Engineer: A lone tryptophan sits on a helix in this site on ribosome hibernation promoting factor from Gammaproteobacteria. The binder is an antibody Fv, numbered sequentially along each chain.

The target is: MQISVSGHHVQVTEAIEQYIHKKLGRLEKHFQPILSSQVVLTVDRNRQKAESTIHISGVEVFAEAESDNLYASIDKMSKKLDRKIIELKRKWVSKRHQGRQHNSE

The starting design is: VH: QVQLVQSGAEVKKPGASVKVSCKGSGYTFTDYSMHWVRQAPGQRLEWIGEIFPTRGYARYNQKFKGRVTLTVDISASTAYMELSSLRSEDTAVYYCARFDYDLFAMDIWGQGTLVTVSS VL: DVVMTQSPLSLPVTPGEPASISCRSSQSLLGFFGILFLNWYLQKPGQSPQLLIYGGDGLASGVPDRFSGSGSGTDFTLKISRVEAEDVGVYYCMQVFGYSATFGQGTKVEIK

Predicted structure:
Amino acid sequence: MQISVSGHHVQVTEAIEQYIHKKLGRLEKHFQPILSSQVVLTVDRNRQKAESTIHISGVEVFAEAESDNLYASIDKMSKKLDRKIIELKRKWVSKRHQGRQHNSE
Amino acid sequence: QVQLVQSGAEVKKPGASVKVSCKGSGYTFTDYSMHWVRQAPGQRLEWIGEIFPTRGYARYNQKFKGRVTLTVDISASTAYMELSSLRSEDTAVYYCARFDYDLFAMDIWGQGTLVTVSS
Amino acid sequence: DVVMTQSPLSLPVTPGEPASISCRSSQSLLGFFGILFLNWYLQKPGQSPQLLIYGGDGLASGVPDRFSGSGSGTDFTLKISRVEAEDVGVYYCMQVFGYSATFGQGTKVEIK
């Protein structure tokens, strides 16, 4: 997985990058292939927000979280991505049972 | 009817750039990613990259790093591939193909655009 | 990059006979939810590629049931139970598991 991290009003330190790689790397252990992720960190007066878009071939999965602690926001964001990927399984199983290949004619 | 219609053939000199268009119709353009694939004469298919229309995110075959740019115009339901610093080995037919994530496959292909690079 | 190796590269066939094409990947293409990230395409003479098989064994819309796909992990097979004249062309396997998608060399099927 290729990961890019950018910040709005926050310096993206090595420690932050390493934490993001650790959390998203855990997703990749359970959900291959994950091709890339774009992580955007935003810090303002009352909010520390983490957003991520992950790419699987042909699909984007987005999650965000905010709290008063940026590391906690990254953790929550990662857990939401995990849950959203699991939810995609249900949709894919359902669509394949409907015989989607006949509807493309 | 789902269709991808590409721009016409191009003849270019080495060092020039080319921009190929791919217009989608009959489907919701933003629900699918767009892949680009080329085929040089007598050669296998070669993947160039993929673009996701909603955010404009693109990923590229490393072979083309720095020379290819994928873009979209959502309002025109059109994807573009621009290849710069053309060389004679870039002579190929260039295809766009819609990627259906339900299949994890390119289910609809454009008709192809011949790009000829000659001095 | 994931290397895709097809065999044979040339396959002369007699109409009505079966045909089999092999594809091997340099790494497993088995992903989440048990999905095989392997597709088969046919490029008929003078045409764009068309999807035949998705997910290793799924038959694409409009494709006759004389075509079938199988495989697991790194070894994949496309079979045609009875070849017809319209089946001539170049068959490609393609992986969409790695960061860069890659194709096999192609197998040219022609009537002998």

Analyst: The site runs from that helix across neighbouring loops and strands. Every structure and effect here is computed, with no laboratory measurement behind it.

Engineer: Heavy Phe52, in CDR-H2, rests against target His55, Gly58, Val59 and Glu60. Briefly, how does Phe52His change binding?

Analyst: It erodes predicted binding severely. No reliable pose emerges, so contacts cannot explain the loss, though a smaller, more polar ring may suit this surface poorly. The starting design remains the current lead.

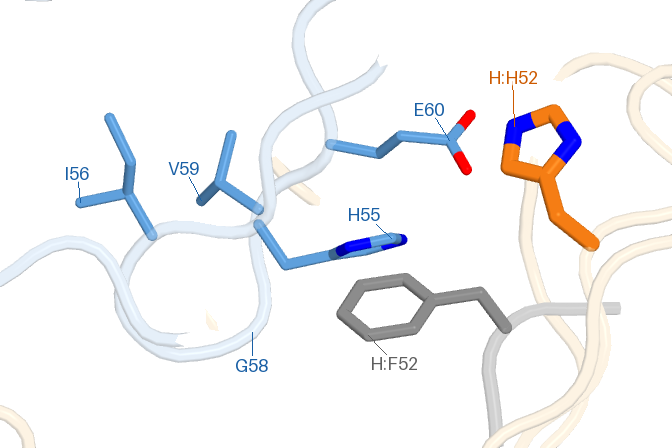
Heavy Phe52His, with the old side chain gray, the new one orange, and target His55, Gly58, Val59 and Glu60 blue. Only one of the repeated predictions is pictured each time, with dashes for its possible hydrogen bonds; the text counts only contacts that most of the models share.

Engineer: Heavy Phe99, in CDR-H3, lies against target Ser57 and Gly58. What is your best estimate for Phe99Val?

Analyst: It strengthens binding greatly, by this estimate, and becomes the current lead. Valine touches only Gly58. Heavy Arg55 gains a salt bridge to target Glu60, heavy Tyr101 trades packing on target Gly58 and Val59 for a backbone hydrogen bond to Trp92, and heavy Asp102 switches its salt bridge from target Lys95 to Lys91. Removing bulk may let the surrounding loops settle better.

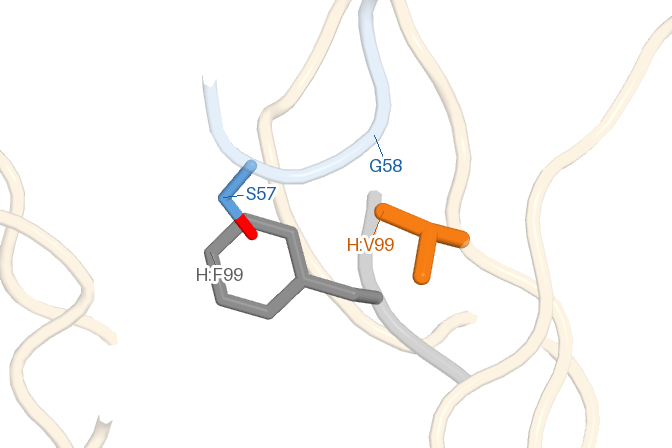
Heavy Phe99Val beside target Ser57 and Gly58.

Engineer: Light Phe33, in CDR-L1, now contacts target Phe31, Ile85, Lys89 and Trp92. Should Phe33Trp go into affinity maturation?

Analyst: No; it is predicted to undermine binding. The larger ring reaches target Ile86 and Leu88 but leaves Trp92, and CDR-H3 loses backbone hydrogen bonds to target Trp92 and Arg96. The extra bulk may shift how the helix sits against the antibody.

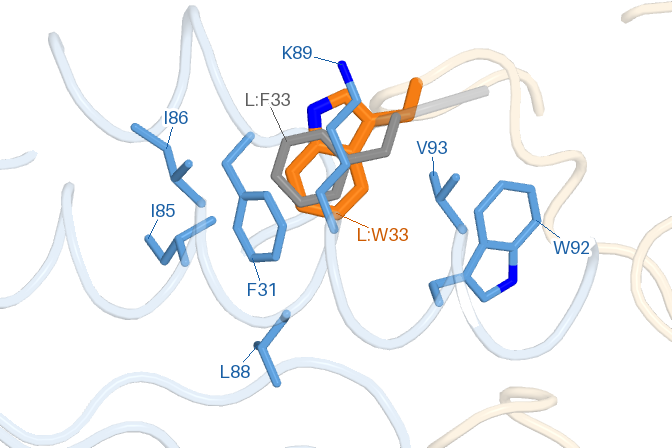
Light Phe33Trp with target Phe31, Ile85, Ile86, Leu88, Lys89 and Trp92.

Engineer: Heavy Val99 touches target Gly58. Would Val99Tyr compromise the hold?

Analyst: Yes, the prediction is a weaker hold. Tyrosine meets target Ser57 and Gly58 and hydrogen-bonds to Ser57, but heavy Glu50 loses its bond to the Gly58 backbone, and heavy Arg55 its salt bridge. Both aromatic residues trail valine here, suggesting that space matters more than an added hydrogen bond.

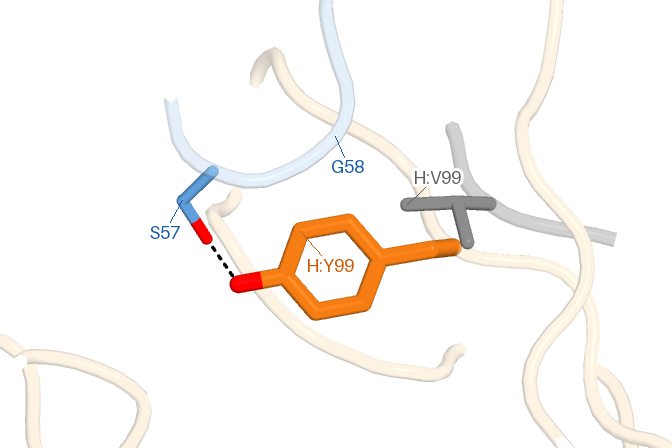
Heavy Val99Tyr beside target Ser57 and Gly58.

Engineer: Light Phe97, in CDR-L3, covers target Gln32 and Pro33. Tell me if Phe97Ile compromises binding.

Analyst: Yes, modelled binding is compromised. Isoleucine keeps the proline contact but loses the glutamine, and light Tyr54 loses its hydrogen bond to the target Lys95 backbone. A flat ring probably spans this loop better than a branched chain.

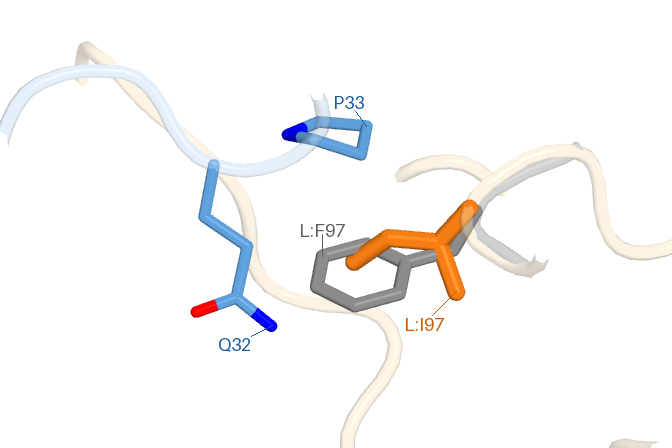
Light Phe97Ile with target Gln32 and Pro33.

Engineer: Heavy Ser33, in CDR-H1, only grazes target Gly58. Would Ser33Thr strengthen the grip?

Analyst: No, it weakens the predicted grip. Threonine presses against Gly58 and hydrogen-bonds to its backbone, while heavy Tyr101 gains contact with target Val59 but loses its bond to Trp92. Even an added methyl group may disturb the fit beside this loop.

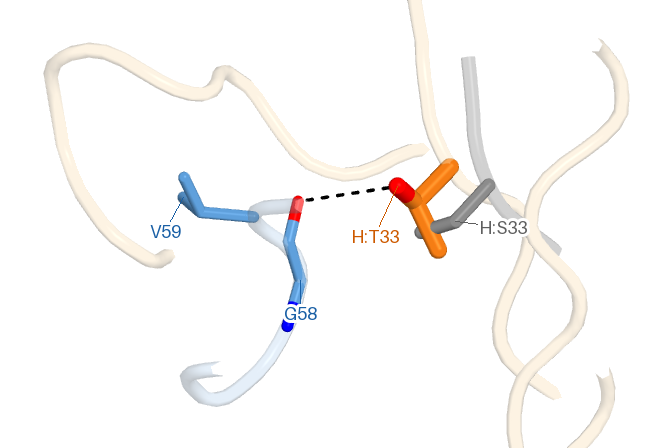
Heavy Ser33Thr near target Gly58 and Val59.

Engineer: Heavy Arg55, in CDR-H2, lies along target Thr53 and Phe62 and pairs with Glu60. What does Arg55Ser do to binding?

Analyst: It leaves predicted binding about as is. Serine gives up the packing and salt bridge but hydrogen-bonds to Glu60, which may be compensation enough. The current lead keeps arginine.

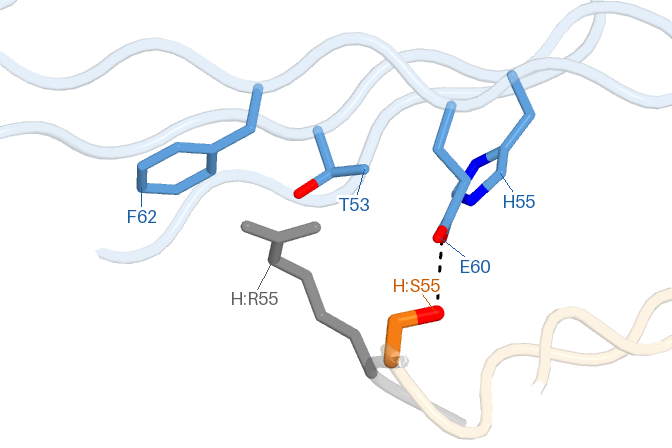
Heavy Arg55Ser with target Thr53, His55, Glu60 and Phe62.

Engineer: Light Ile35, in CDR-L1, touches target Arg96. Would you estimate that Ile35Leu strengthens, weakens or preserves binding?

Analyst: Strengthens, by this estimate, and the variant becomes the current lead. Leucine keeps target Arg96 and also reaches Trp92, although heavy Phe104 loses contact with that arginine. Moving the branch farther from the backbone probably brings the same hydrophobic volume closer to the tryptophan.

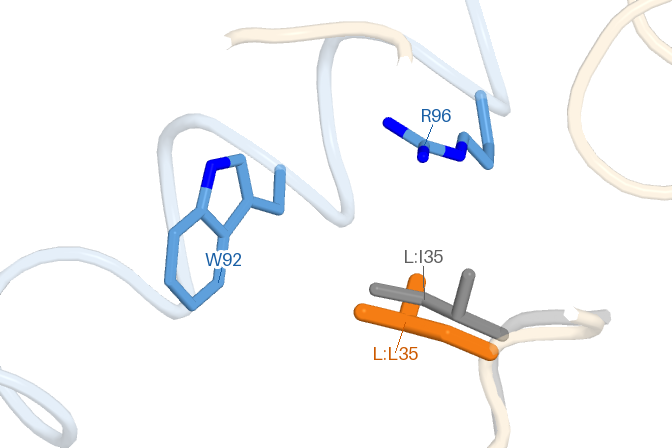
Light Ile35Leu beside target Trp92 and Arg96.

Engineer: Its neighbour, light Leu36, makes no lasting target contact. Does Leu36Ile belong in affinity maturation?

Analyst: It is optional; computed binding seems unaffected. Isoleucine makes no consistent contact either, which probably explains the tolerance. The current lead keeps leucine.

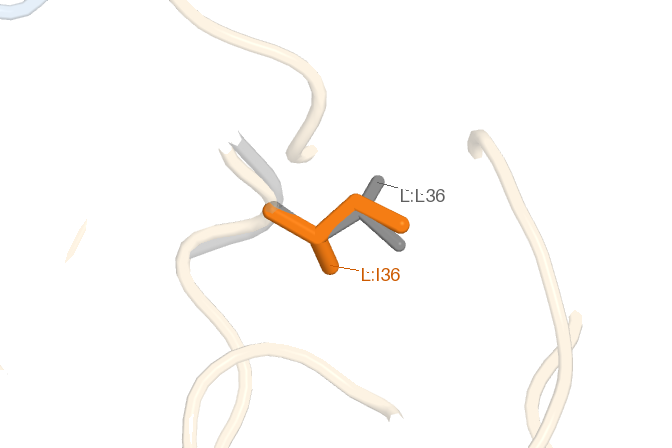
Light Leu36Ile, with no target residue close enough to draw.

Engineer: Light Phe32, in CDR-L1, nestles among target Phe31, Gln32, Pro33, Ile56 and Trp92, with a backbone-to-backbone hydrogen bond to Gln32. Is Phe32Gln likely to loosen the hold?

Analyst: Yes, the predicted hold is far weaker. The new glutamine sits against target His30 and Phe31 and bonds to the Glu28 backbone, abandoning the other partners. A polar amide apparently cannot replace a ring that bridges the target's loops and helix.

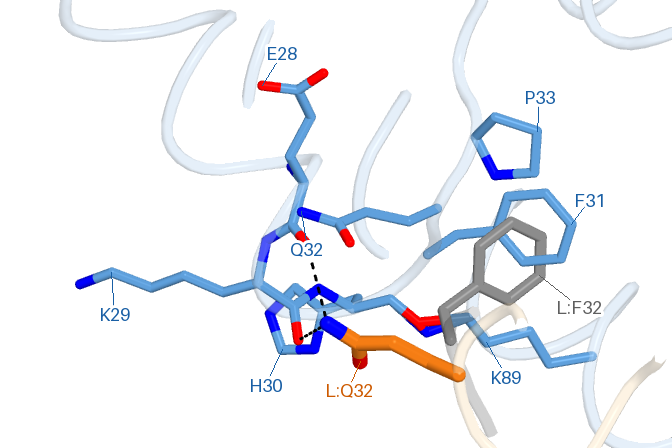
Light Phe32Gln with target Glu28, His30, Phe31, Gln32 and Pro33.

Engineer: Heavy Phe104, in CDR-H3, leans on target Val59 and Trp92. Tell me whether Phe104Tyr compromises binding.

Analyst: Yes, severely, according to the prediction. Tyrosine retains Trp92 but loses Val59. Hydrogen bonds from heavy His35 to target Ser57 and from heavy Asp102 to target Arg96 also disappear. The added hydroxyl may be hard to accommodate in this largely nonpolar space.

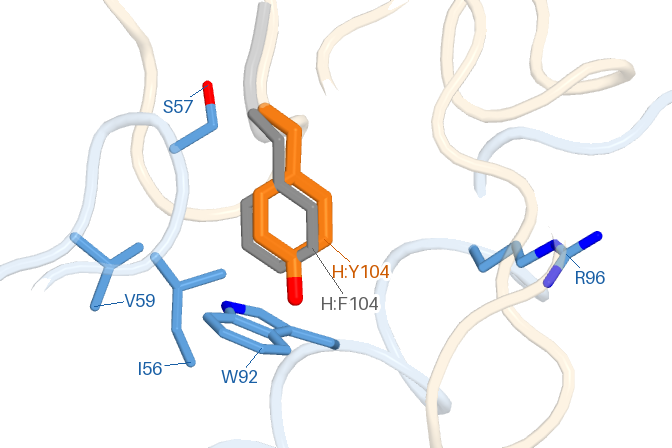
Heavy Phe104Tyr among target Ile56, Ser57, Val59, Trp92 and Arg96.

Engineer: Light Ala101, in CDR-L3, has no regular partner on the target. Would Ala101Phe tighten the grip?

Analyst: Yes, it strengthens predicted binding and joins the current lead. The ring reaches target Leu35 and Ser57, plausibly filling unused space. Nearby hydrogen bonds rearrange: heavy Ser33 replaces heavy Glu50 at the target Gly58 backbone, and heavy His35 releases target Ser57.

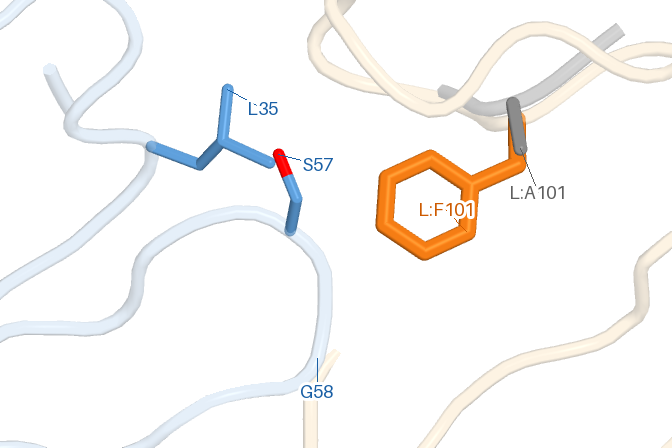
Light Ala101Phe with target Leu35, Ser57 and Gly58.

Engineer: Light Phe33 still contacts target Phe31, Ile85, Lys89 and Trp92. How does Phe33Leu change binding?

Analyst: It is expected to erode binding. Leucine keeps only Lys89, adding a backbone hydrogen bond there, and heavy Phe104 also loses target Trp92. Since both leucine and tryptophan at this position miss Trp92, phenylalanine seems to have the best shape of the three.

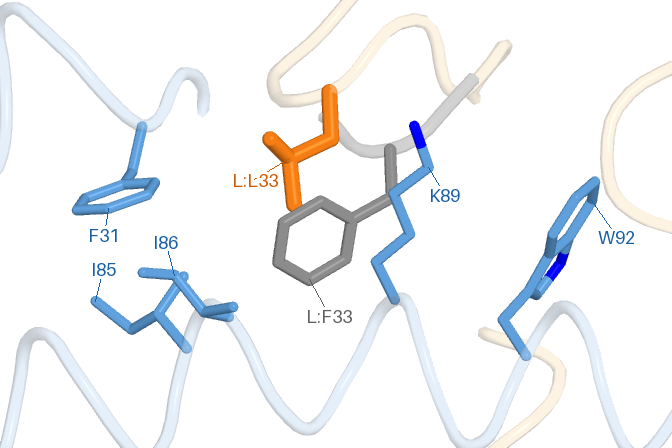
Light Phe33Leu with target Phe31, Ile85, Lys89 and Trp92.

Engineer: Heavy Phe52 still covers target His55, Gly58, Val59 and Glu60. What is your estimate for Phe52Asp?

Analyst: It weakens binding greatly, by this estimate. Aspartate touches only Glu60, putting negative charges together. Heavy Arg55 loses its salt bridge, and heavy Tyr57 its hydrogen bond to target Ser36. Repulsion probably contributes, but histidine also fares badly, so losing the hydrophobic ring may be the shared cause.

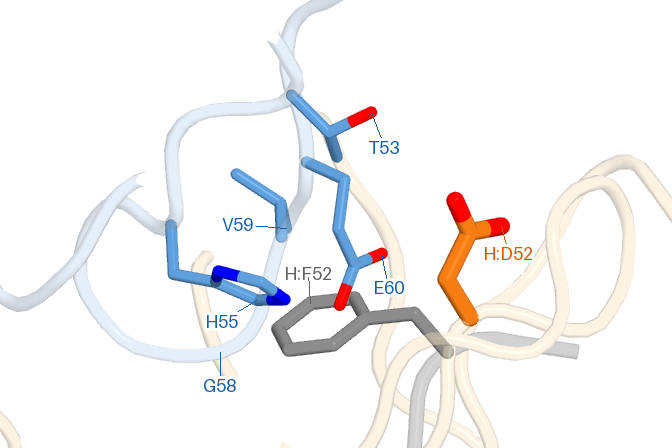
Heavy Phe52Asp beside target His55, Gly58, Val59 and Glu60.

Engineer: Light Tyr99, in CDR-L3, touches and hydrogen-bonds to target Gln2. Should Tyr99His go into affinity maturation?

Analyst: Optional; predicted binding hardly moves, and the current lead keeps tyrosine. Histidine merely brushes target Gln2 and Leu35, suggesting that the tyrosine's hydrogen bond contributes little.

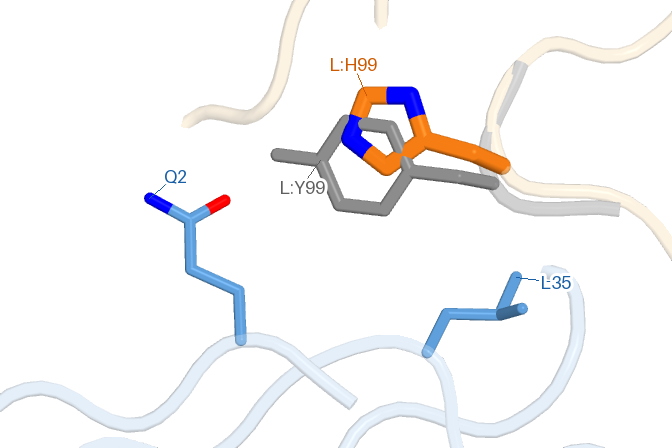
Light Tyr99His near target Gln2 and Leu35.

Engineer: Which design comes out best overall?

Analyst: The one carrying heavy Phe99Val, light Ile35Leu and light Ala101Phe. It is predicted to bind far better than the start, with a confidently modelled interface.

Its sequence is: VH: QVQLVQSGAEVKKPGASVKVSCKGSGYTFTDYSMHWVRQAPGQRLEWIGEIFPTRGYARYNQKFKGRVTLTVDISASTAYMELSSLRSEDTAVYYCARVDYDLFAMDIWGQGTLVTVSS VL: DVVMTQSPLSLPVTPGEPASISCRSSQSLLGFFGLLFLNWYLQKPGQSPQLLIYGGDGLASGVPDRFSGSGSGTDFTLKISRVEAEDVGVYYCMQVFGYSFTFGQGTKVEIK

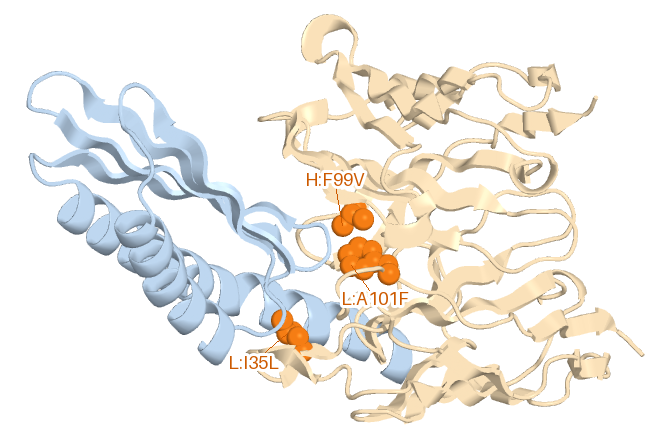
The final complex, with the target pale blue, the binder pale orange, and side chains that differ from the start as orange spheres.

Engineer: What does this target want from a binder?

Analyst: The predictions favor closely fitted hydrophobic side chains around target Trp92: phenylalanines at light 32, light 33 and heavy 104, with leucine at light 35. They also favor phenylalanine at heavy 52 over target His55 and Gly58 to Glu60, at light 97 against target Gln32 and Pro33, and at light 101 against target Leu35 and Ser57. Beside target Gly58, smaller residues do better, namely valine at heavy 99 and serine at heavy 33.

Heavy 55, light 36 and light 99 each tolerate the one alternative tried. The predictions argue against adding polarity at heavy 52, heavy 104 or light 32, resizing light 33, or crowding target Gly58 from heavy 33 or 99, even when doing so offers a new hydrogen bond.